Biochemist: The target is a DUF4177 domain-containing protein from Bacillota.

Target sequence: MKQYKAVAGPKNFSVAKGDSQAAFDTFAEIINREATEGWEYHSMENISVTENPGCTQKPFTINYYMLIFVRDI

Starting minibinder: SPPIPIIVKLPKEVVPTLAAQQGGFREVFKIVARIEGLDAADWQAASPDADVETDPDDPGAWLLRYVAVRRPQ

Structure prediction before any mutation:
Amino acid sequence: MKQYKAVAGPKNFSVAKGDSQAAFDTFAEIINREATEGWEYHSMENISVTENPGCTQKPFTINYYMLIFVRDI
Amino acid sequence: SPPIPIIVKLPKEVVPTLAAQQGGFREVFKIVARIEGLDAADWQAASPDADVETDPDDPGAWLLRYVAVRRPQ
Repeated sequence: MKQYKAVAGPKNFSVAKGDSQAAFDTFAEIINREATEGWEYHSMENISVTENPGCTQKPFTINYYMLIFVRDI
Repeated sequence: SPPIPIIVKLPKEVVPTLAAQQGGFREVFKIVARIEGLDAADWQAASPDADVETDPDDPGAWLLRYVAVRRPQ
């Protein structure tokens, strides 16, 4: 039986200014930190949710980037 | 096909953000069901929300329990 774990991705997951190595280092740090106790990194997923604020007529979509880990029990 | 349990572990700080968003728990189900190999045309969550529980072995986390069931034909 598999379990899943989702954790928030890096806050600055952007390669603006061409500093892609710093973004990859942060990504790797999270993966290494969370890949313990049998957890293995699977993918980064976008969790899109539509929000209906009470003050507007238009719903809007918020995207959450999460790192998904999988573990066998 | 029998119902399939799916367990998703989330850090406590993520759960209120998802709970405040319309459809946030359903979006998590869609992601993990796809990773489990369950075609969305054939499978759905048994309820519109996950059962949310504390993890007694990890006080910093919450468990989301889903049950995937076959869609009626």

Structural biologist: All structures and binding effects here are computed rather than measured, and may be mistaken.

Biochemist: What does Ile7Thr do to the binder?

Structural biologist: It ranks lower. Ile7, on the binder's first strand, rests against target Met1 and Gln3. Threonine keeps the backbone hydrogen bond to target Tyr4 but loses that packing, probably because it is smaller and more polar.

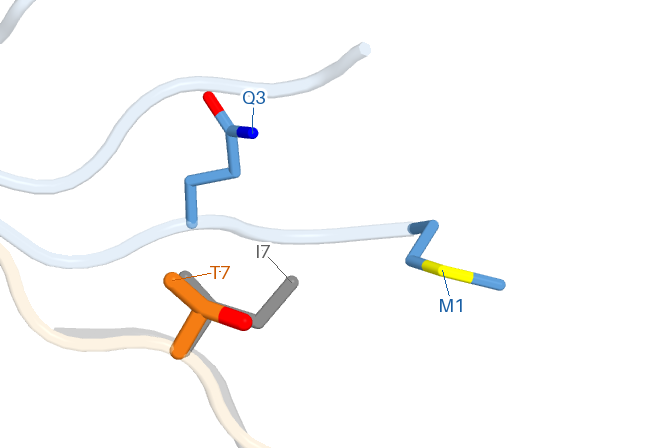
Ile7Thr near target Met1 and Gln3, with the old side chain gray, the new one orange and target residues blue. Dashes in these pictures mark polar contacts in a single prediction; the text counts only contacts that most of the models share.

Biochemist: And Ile35Phe+Glu36Asn, in the first helix?

Structural biologist: Computed binding goes down sharply. Ile35 sits against target Tyr4, His42 and Ile68, while Glu36 touches and hydrogen-bonds to Tyr4. The candidate has no reliable placement. The ring may be too bulky or asparagine too short, but their effects can't be separated.

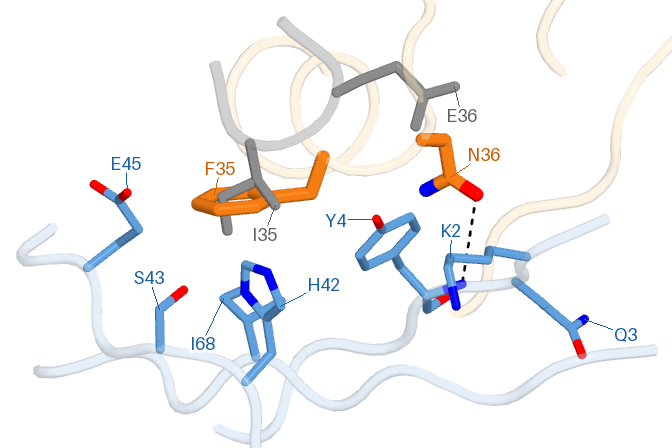
Ile35Phe+Glu36Asn with target residues including Tyr4, His42 and Ile68.

Biochemist: How about Gln22Asn+Glu36Ala?

Structural biologist: That pair is expected to hurt. Gln22, in the same helix, only grazes target Val49 and Thr50. Alanine cannot make Glu36's hydrogen bond to target Tyr4, a plausible cost, though the new pose is uncertain and either mutation could contribute.

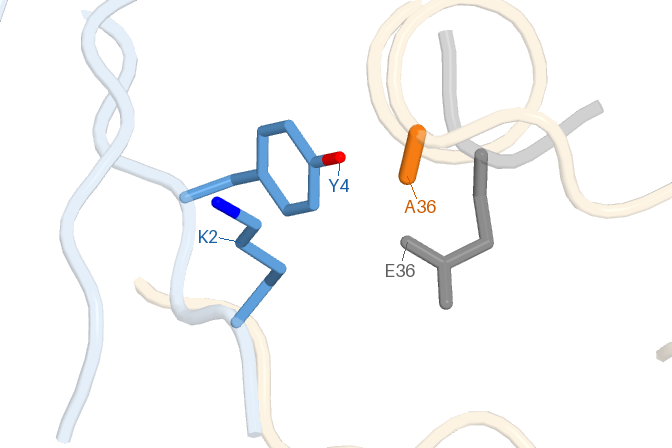
Glu36Ala beside target Lys2 and Tyr4.

Biochemist: What happens with Glu27Ala?

Structural biologist: The modelled interface deteriorates. This helix glutamate brushes target Ile47 and Ser48, and alanine retains just the light touch on Ile47. Such marginal contacts hardly explain the decline.

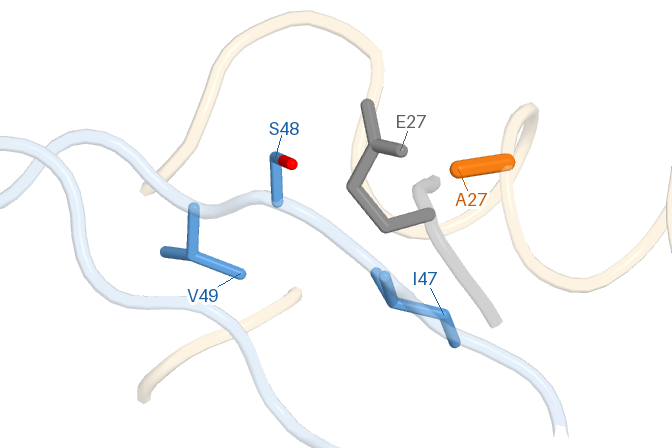
Glu27Ala near target Ile47, Ser48 and Val49.

Biochemist: And Glu27Ile+Glu36Met?

Structural biologist: This candidate ranks worse. Two acids become hydrophobic, and their new contacts can't be assigned. Losing the carboxylate that bonds to target Tyr4 may matter, as may replacing Glu27 beside target Ile47.

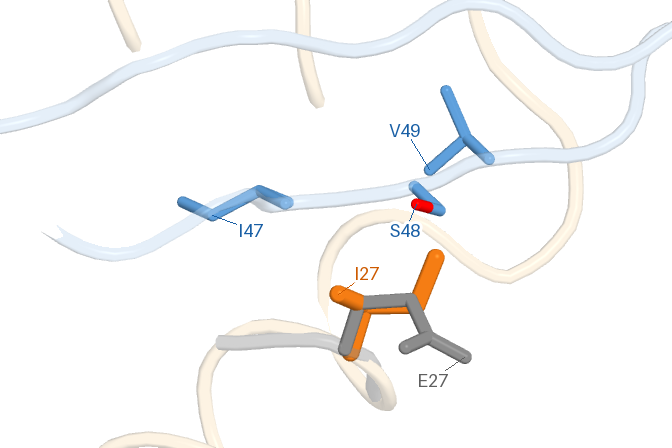
Glu27Ile, overlaid on the earlier design's pose, near target Ile47, Ser48 and Val49.

Biochemist: What about Glu36Arg alone?

Structural biologist: Predicted binding goes down, and no dependable pose emerges. Arginine reverses the charge and cannot accept a hydrogen bond from target Tyr4 as glutamate can. That suggests a preference for glutamate, consistent with the paired mutations here.

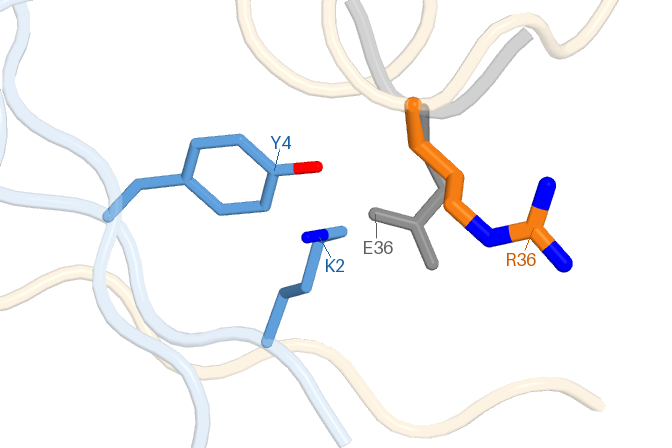
Glu36Arg, overlaid on the earlier design's pose, beside target Lys2 and Tyr4.

Biochemist: Back on the first strand, how does Ile6Tyr fare?

Structural biologist: It ranks lower. Ile6 leans on target Tyr4, whereas the new tyrosine can't be placed with confidence. A compact, beta-branched side chain may fit this strand position better than a long aromatic one.

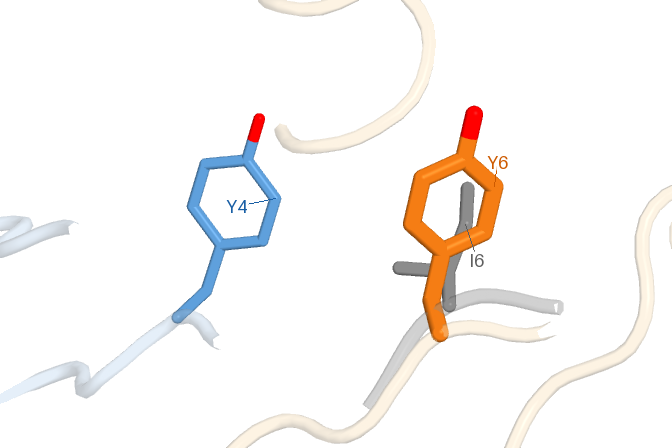
Ile6Tyr beside target Tyr4.

Biochemist: What comes of Lys9Arg+Ile31Met?

Structural biologist: Together they are expected to hurt. Lys9 touches target Lys5 and pairs through its backbone with target Tyr4 and Ala6. Ile31, in the helix, lies against target Glu45 and Ile47. With the new arrangement unresolved, neither mutation can be singled out.

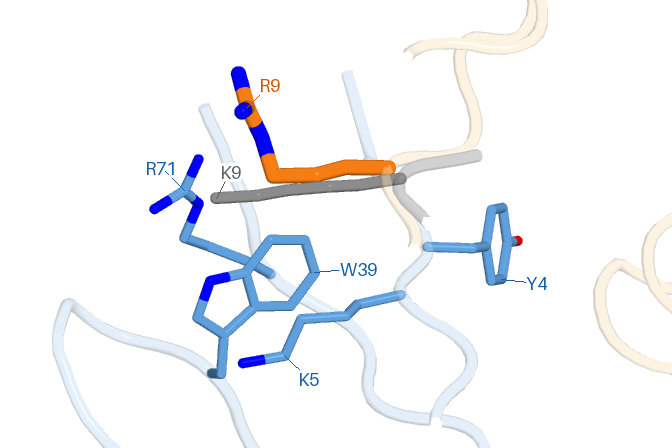
Lys9Arg, overlaid on the earlier design's pose, with target Tyr4, Lys5, Trp39 and Arg71.

Biochemist: And Ala41Asp, in a loop?

Structural biologist: It ranks worse, so the starting sequence remains the working design. Ala41 has no lasting contact with the target, and the candidate's pose is uncertain, leaving the result unexplained.

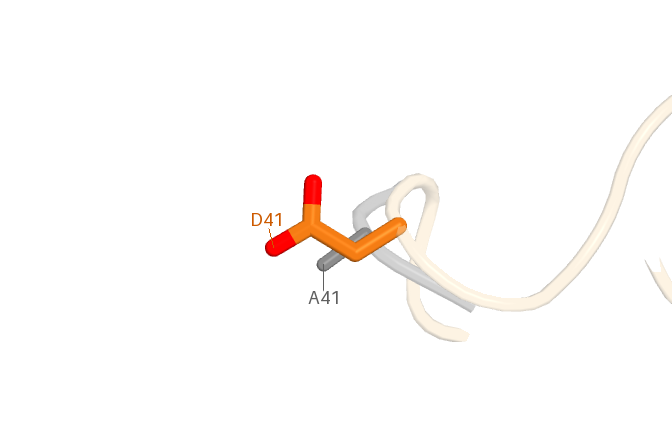
Ala41Asp, with no target residue close enough to draw.

Biochemist: How about Ala20Leu+Ala61Arg?

Structural biologist: The modelled interface improves, and both mutations enter the working design. Neither alanine engaged the target steadily, nor does Leu20 in the helix. Arg61, on the fourth strand, reaches target Lys5 and hydrogen-bonds to the backbone of target Ala6. The pose shifts, costing binder Lys9 its packing against Lys5, and binder Leu10 its contact with Ala6. Arginine's reach could explain the gain, but no candidate isolates it.

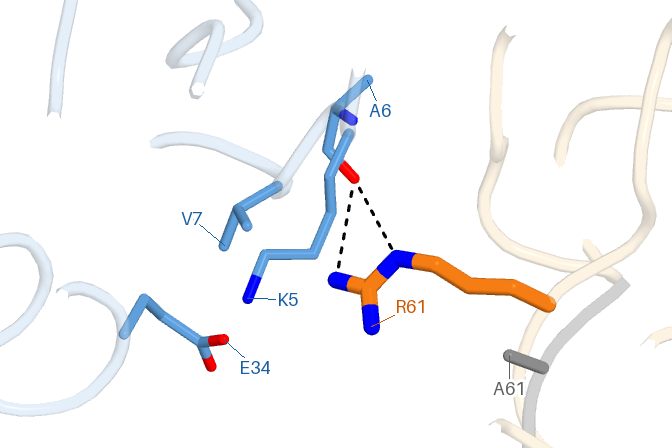
Ala61Arg with target Lys5, Ala6, Val7 and Glu34.

Biochemist: What does Arg34Phe do?

Structural biologist: It ranks far lower than the working design. The binder's Arg34 forms a salt bridge from the helix to target Glu45, which phenylalanine cannot do. Losing that charge pair is a likely cause, although there is no trustworthy new pose.

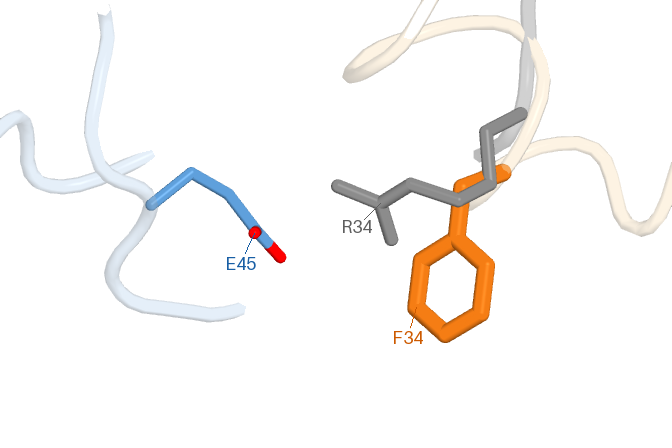
Arg34Phe beside target Glu45.

Biochemist: And Ile31Arg?

Structural biologist: Computed binding goes up greatly, and this becomes the working design. Arg31 keeps isoleucine's contacts with target Glu45 and Ile47, adding a salt bridge to Glu45 and a hydrogen bond to the backbone of target Asn46. Its hydrocarbon stem and charged tip seem to suit this partly greasy, partly acidic patch. The binder also adopts a different pose, so the gain may extend beyond this site.

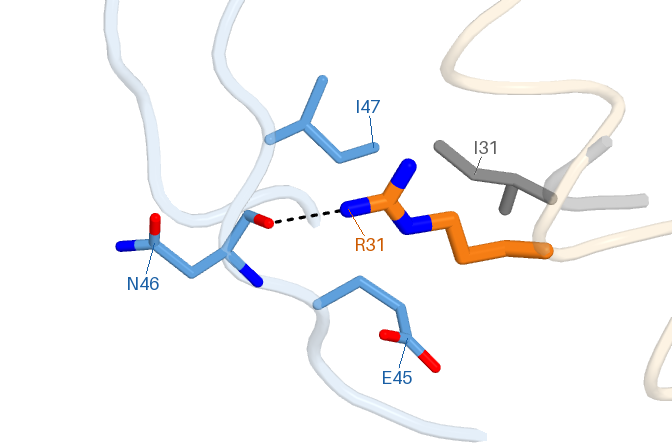
Ile31Arg with target Glu45, Asn46 and Ile47.

Biochemist: What happens with Val15Glu+Phe29Ile?

Structural biologist: The modelled interface deteriorates. Loop residue 15 loses its faint touch on target Glu51, while helix residue 29 has no steady target contact either way. Elsewhere, binder Glu27 gains packing against target Ile47, but binder Pro11, Ala19 and Leu20 lose theirs against target Tyr64, Glu51 and Ile62, respectively. Repulsion from Glu51 or altered packing within the binder might be responsible.

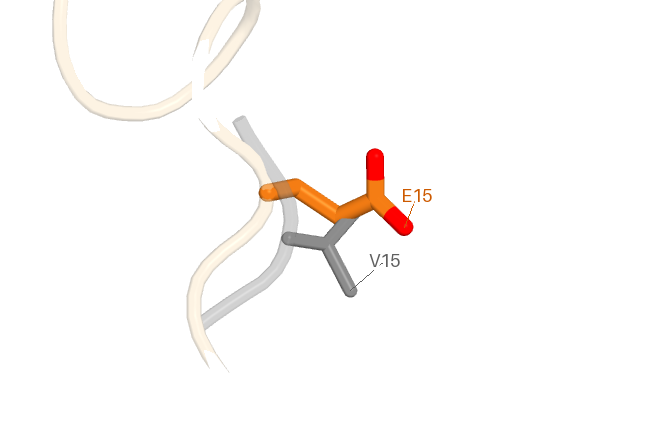
Val15Glu, with no target residue near enough to show.

Biochemist: How does Leu63Arg fare?

Structural biologist: Predicted binding is essentially unchanged, and the working design keeps leucine. Neither side chain on this fourth-strand position settles against the target. Binder Ile7 picks up a contact with target Trp39, without evident benefit.

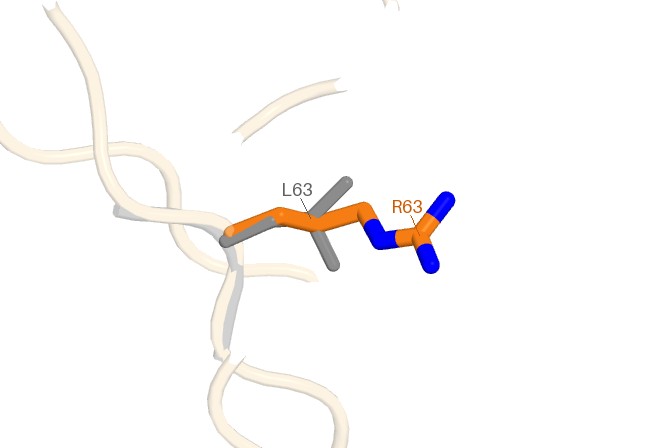
Leu63Arg, with no target residue within drawing range.

Biochemist: And Asp39Ser?

Structural biologist: That mutation is expected to hurt badly. Asp39 lies in a loop with no persistent target contact, and the candidate can't be positioned reliably. Contacts offer no explanation; perhaps aspartate supports the binder's own shape.

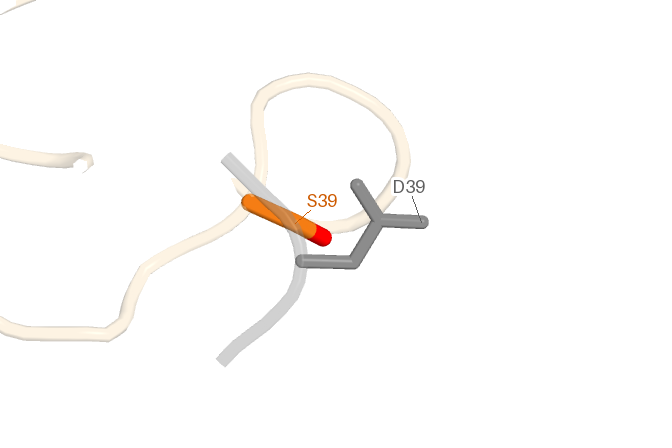
Asp39Ser, with no target residue close enough to appear.

Biochemist: What about Gly24Val+Leu38Ser?

Structural biologist: It ranks about the same and isn't carried forward. In the helix, Gly24 skims target Val49, and valine also skims target Tyr64. Loop residue 38 has no steady target contact in either form. Binder Leu10 trades target Met66 for Tyr64, binder Pro11 and Val14 lose their packing on Tyr64, and binder Glu27 gains target Ile47. These changes may roughly cancel.

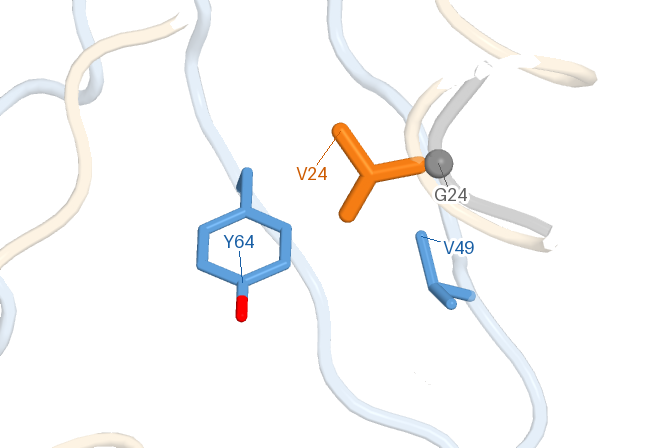
Gly24Val near target Val49 and Tyr64.

Biochemist: Which design ranks highest overall?

Structural biologist: The one carrying Ala20Leu+Ile31Arg+Ala61Arg. It ranks far better than the start, and its interface is confidently predicted.

Final sequence: SPPIPIIVKLPKEVVPTLALQQGGFREVFKRVARIEGLDAADWQAASPDADVETDPDDPGRWLLRYVAVRRPQ

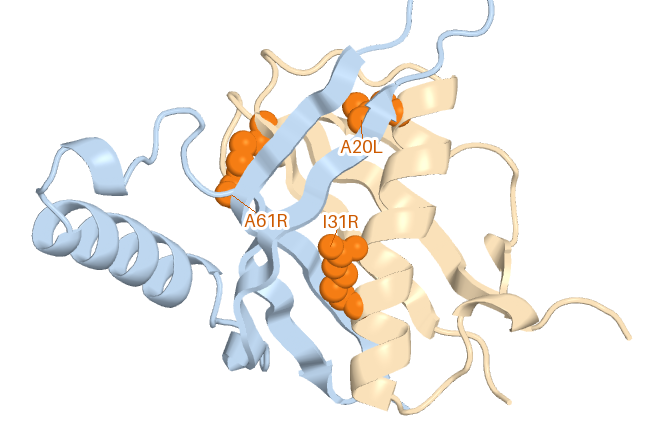
The final complex, with the target pale blue, the binder pale orange and side chains that differ from the start as orange spheres.

Biochemist: What does this target want from a binder?

Structural biologist: The predictions favor a strand that pairs with the target's backbone at Tyr4, Ala6 and Ala8. Binder Pro5, Ile7 and Lys9 provide that pairing, shifted by about two residues from the start. Alongside, the helix surrounds target Tyr4 with aliphatic Val32 and Ile35 and hydrogen-bonding Glu36.

They also favor long, positive side chains facing the target's acids. Arg31 opposite target Glu45 has the clearest support, while binder Lys9 and Arg61 both end up forming salt bridges with target Glu34. Hydrophobic contacts extend the interface: binder Leu10 meets target Met66, binder Pro11 and Val14 meet target Tyr64, and binder Leu20 now reaches target Val49 and Ile62.

The single mutations they disfavor are Ile6Tyr, Ile7Thr, Glu27Ala, Glu36Arg and especially Arg34Phe, though all were judged before the final pose arose. They also argue against Ala41Asp and, strongly, Asp39Ser, so a loop residue without steady target contacts is not necessarily free to change.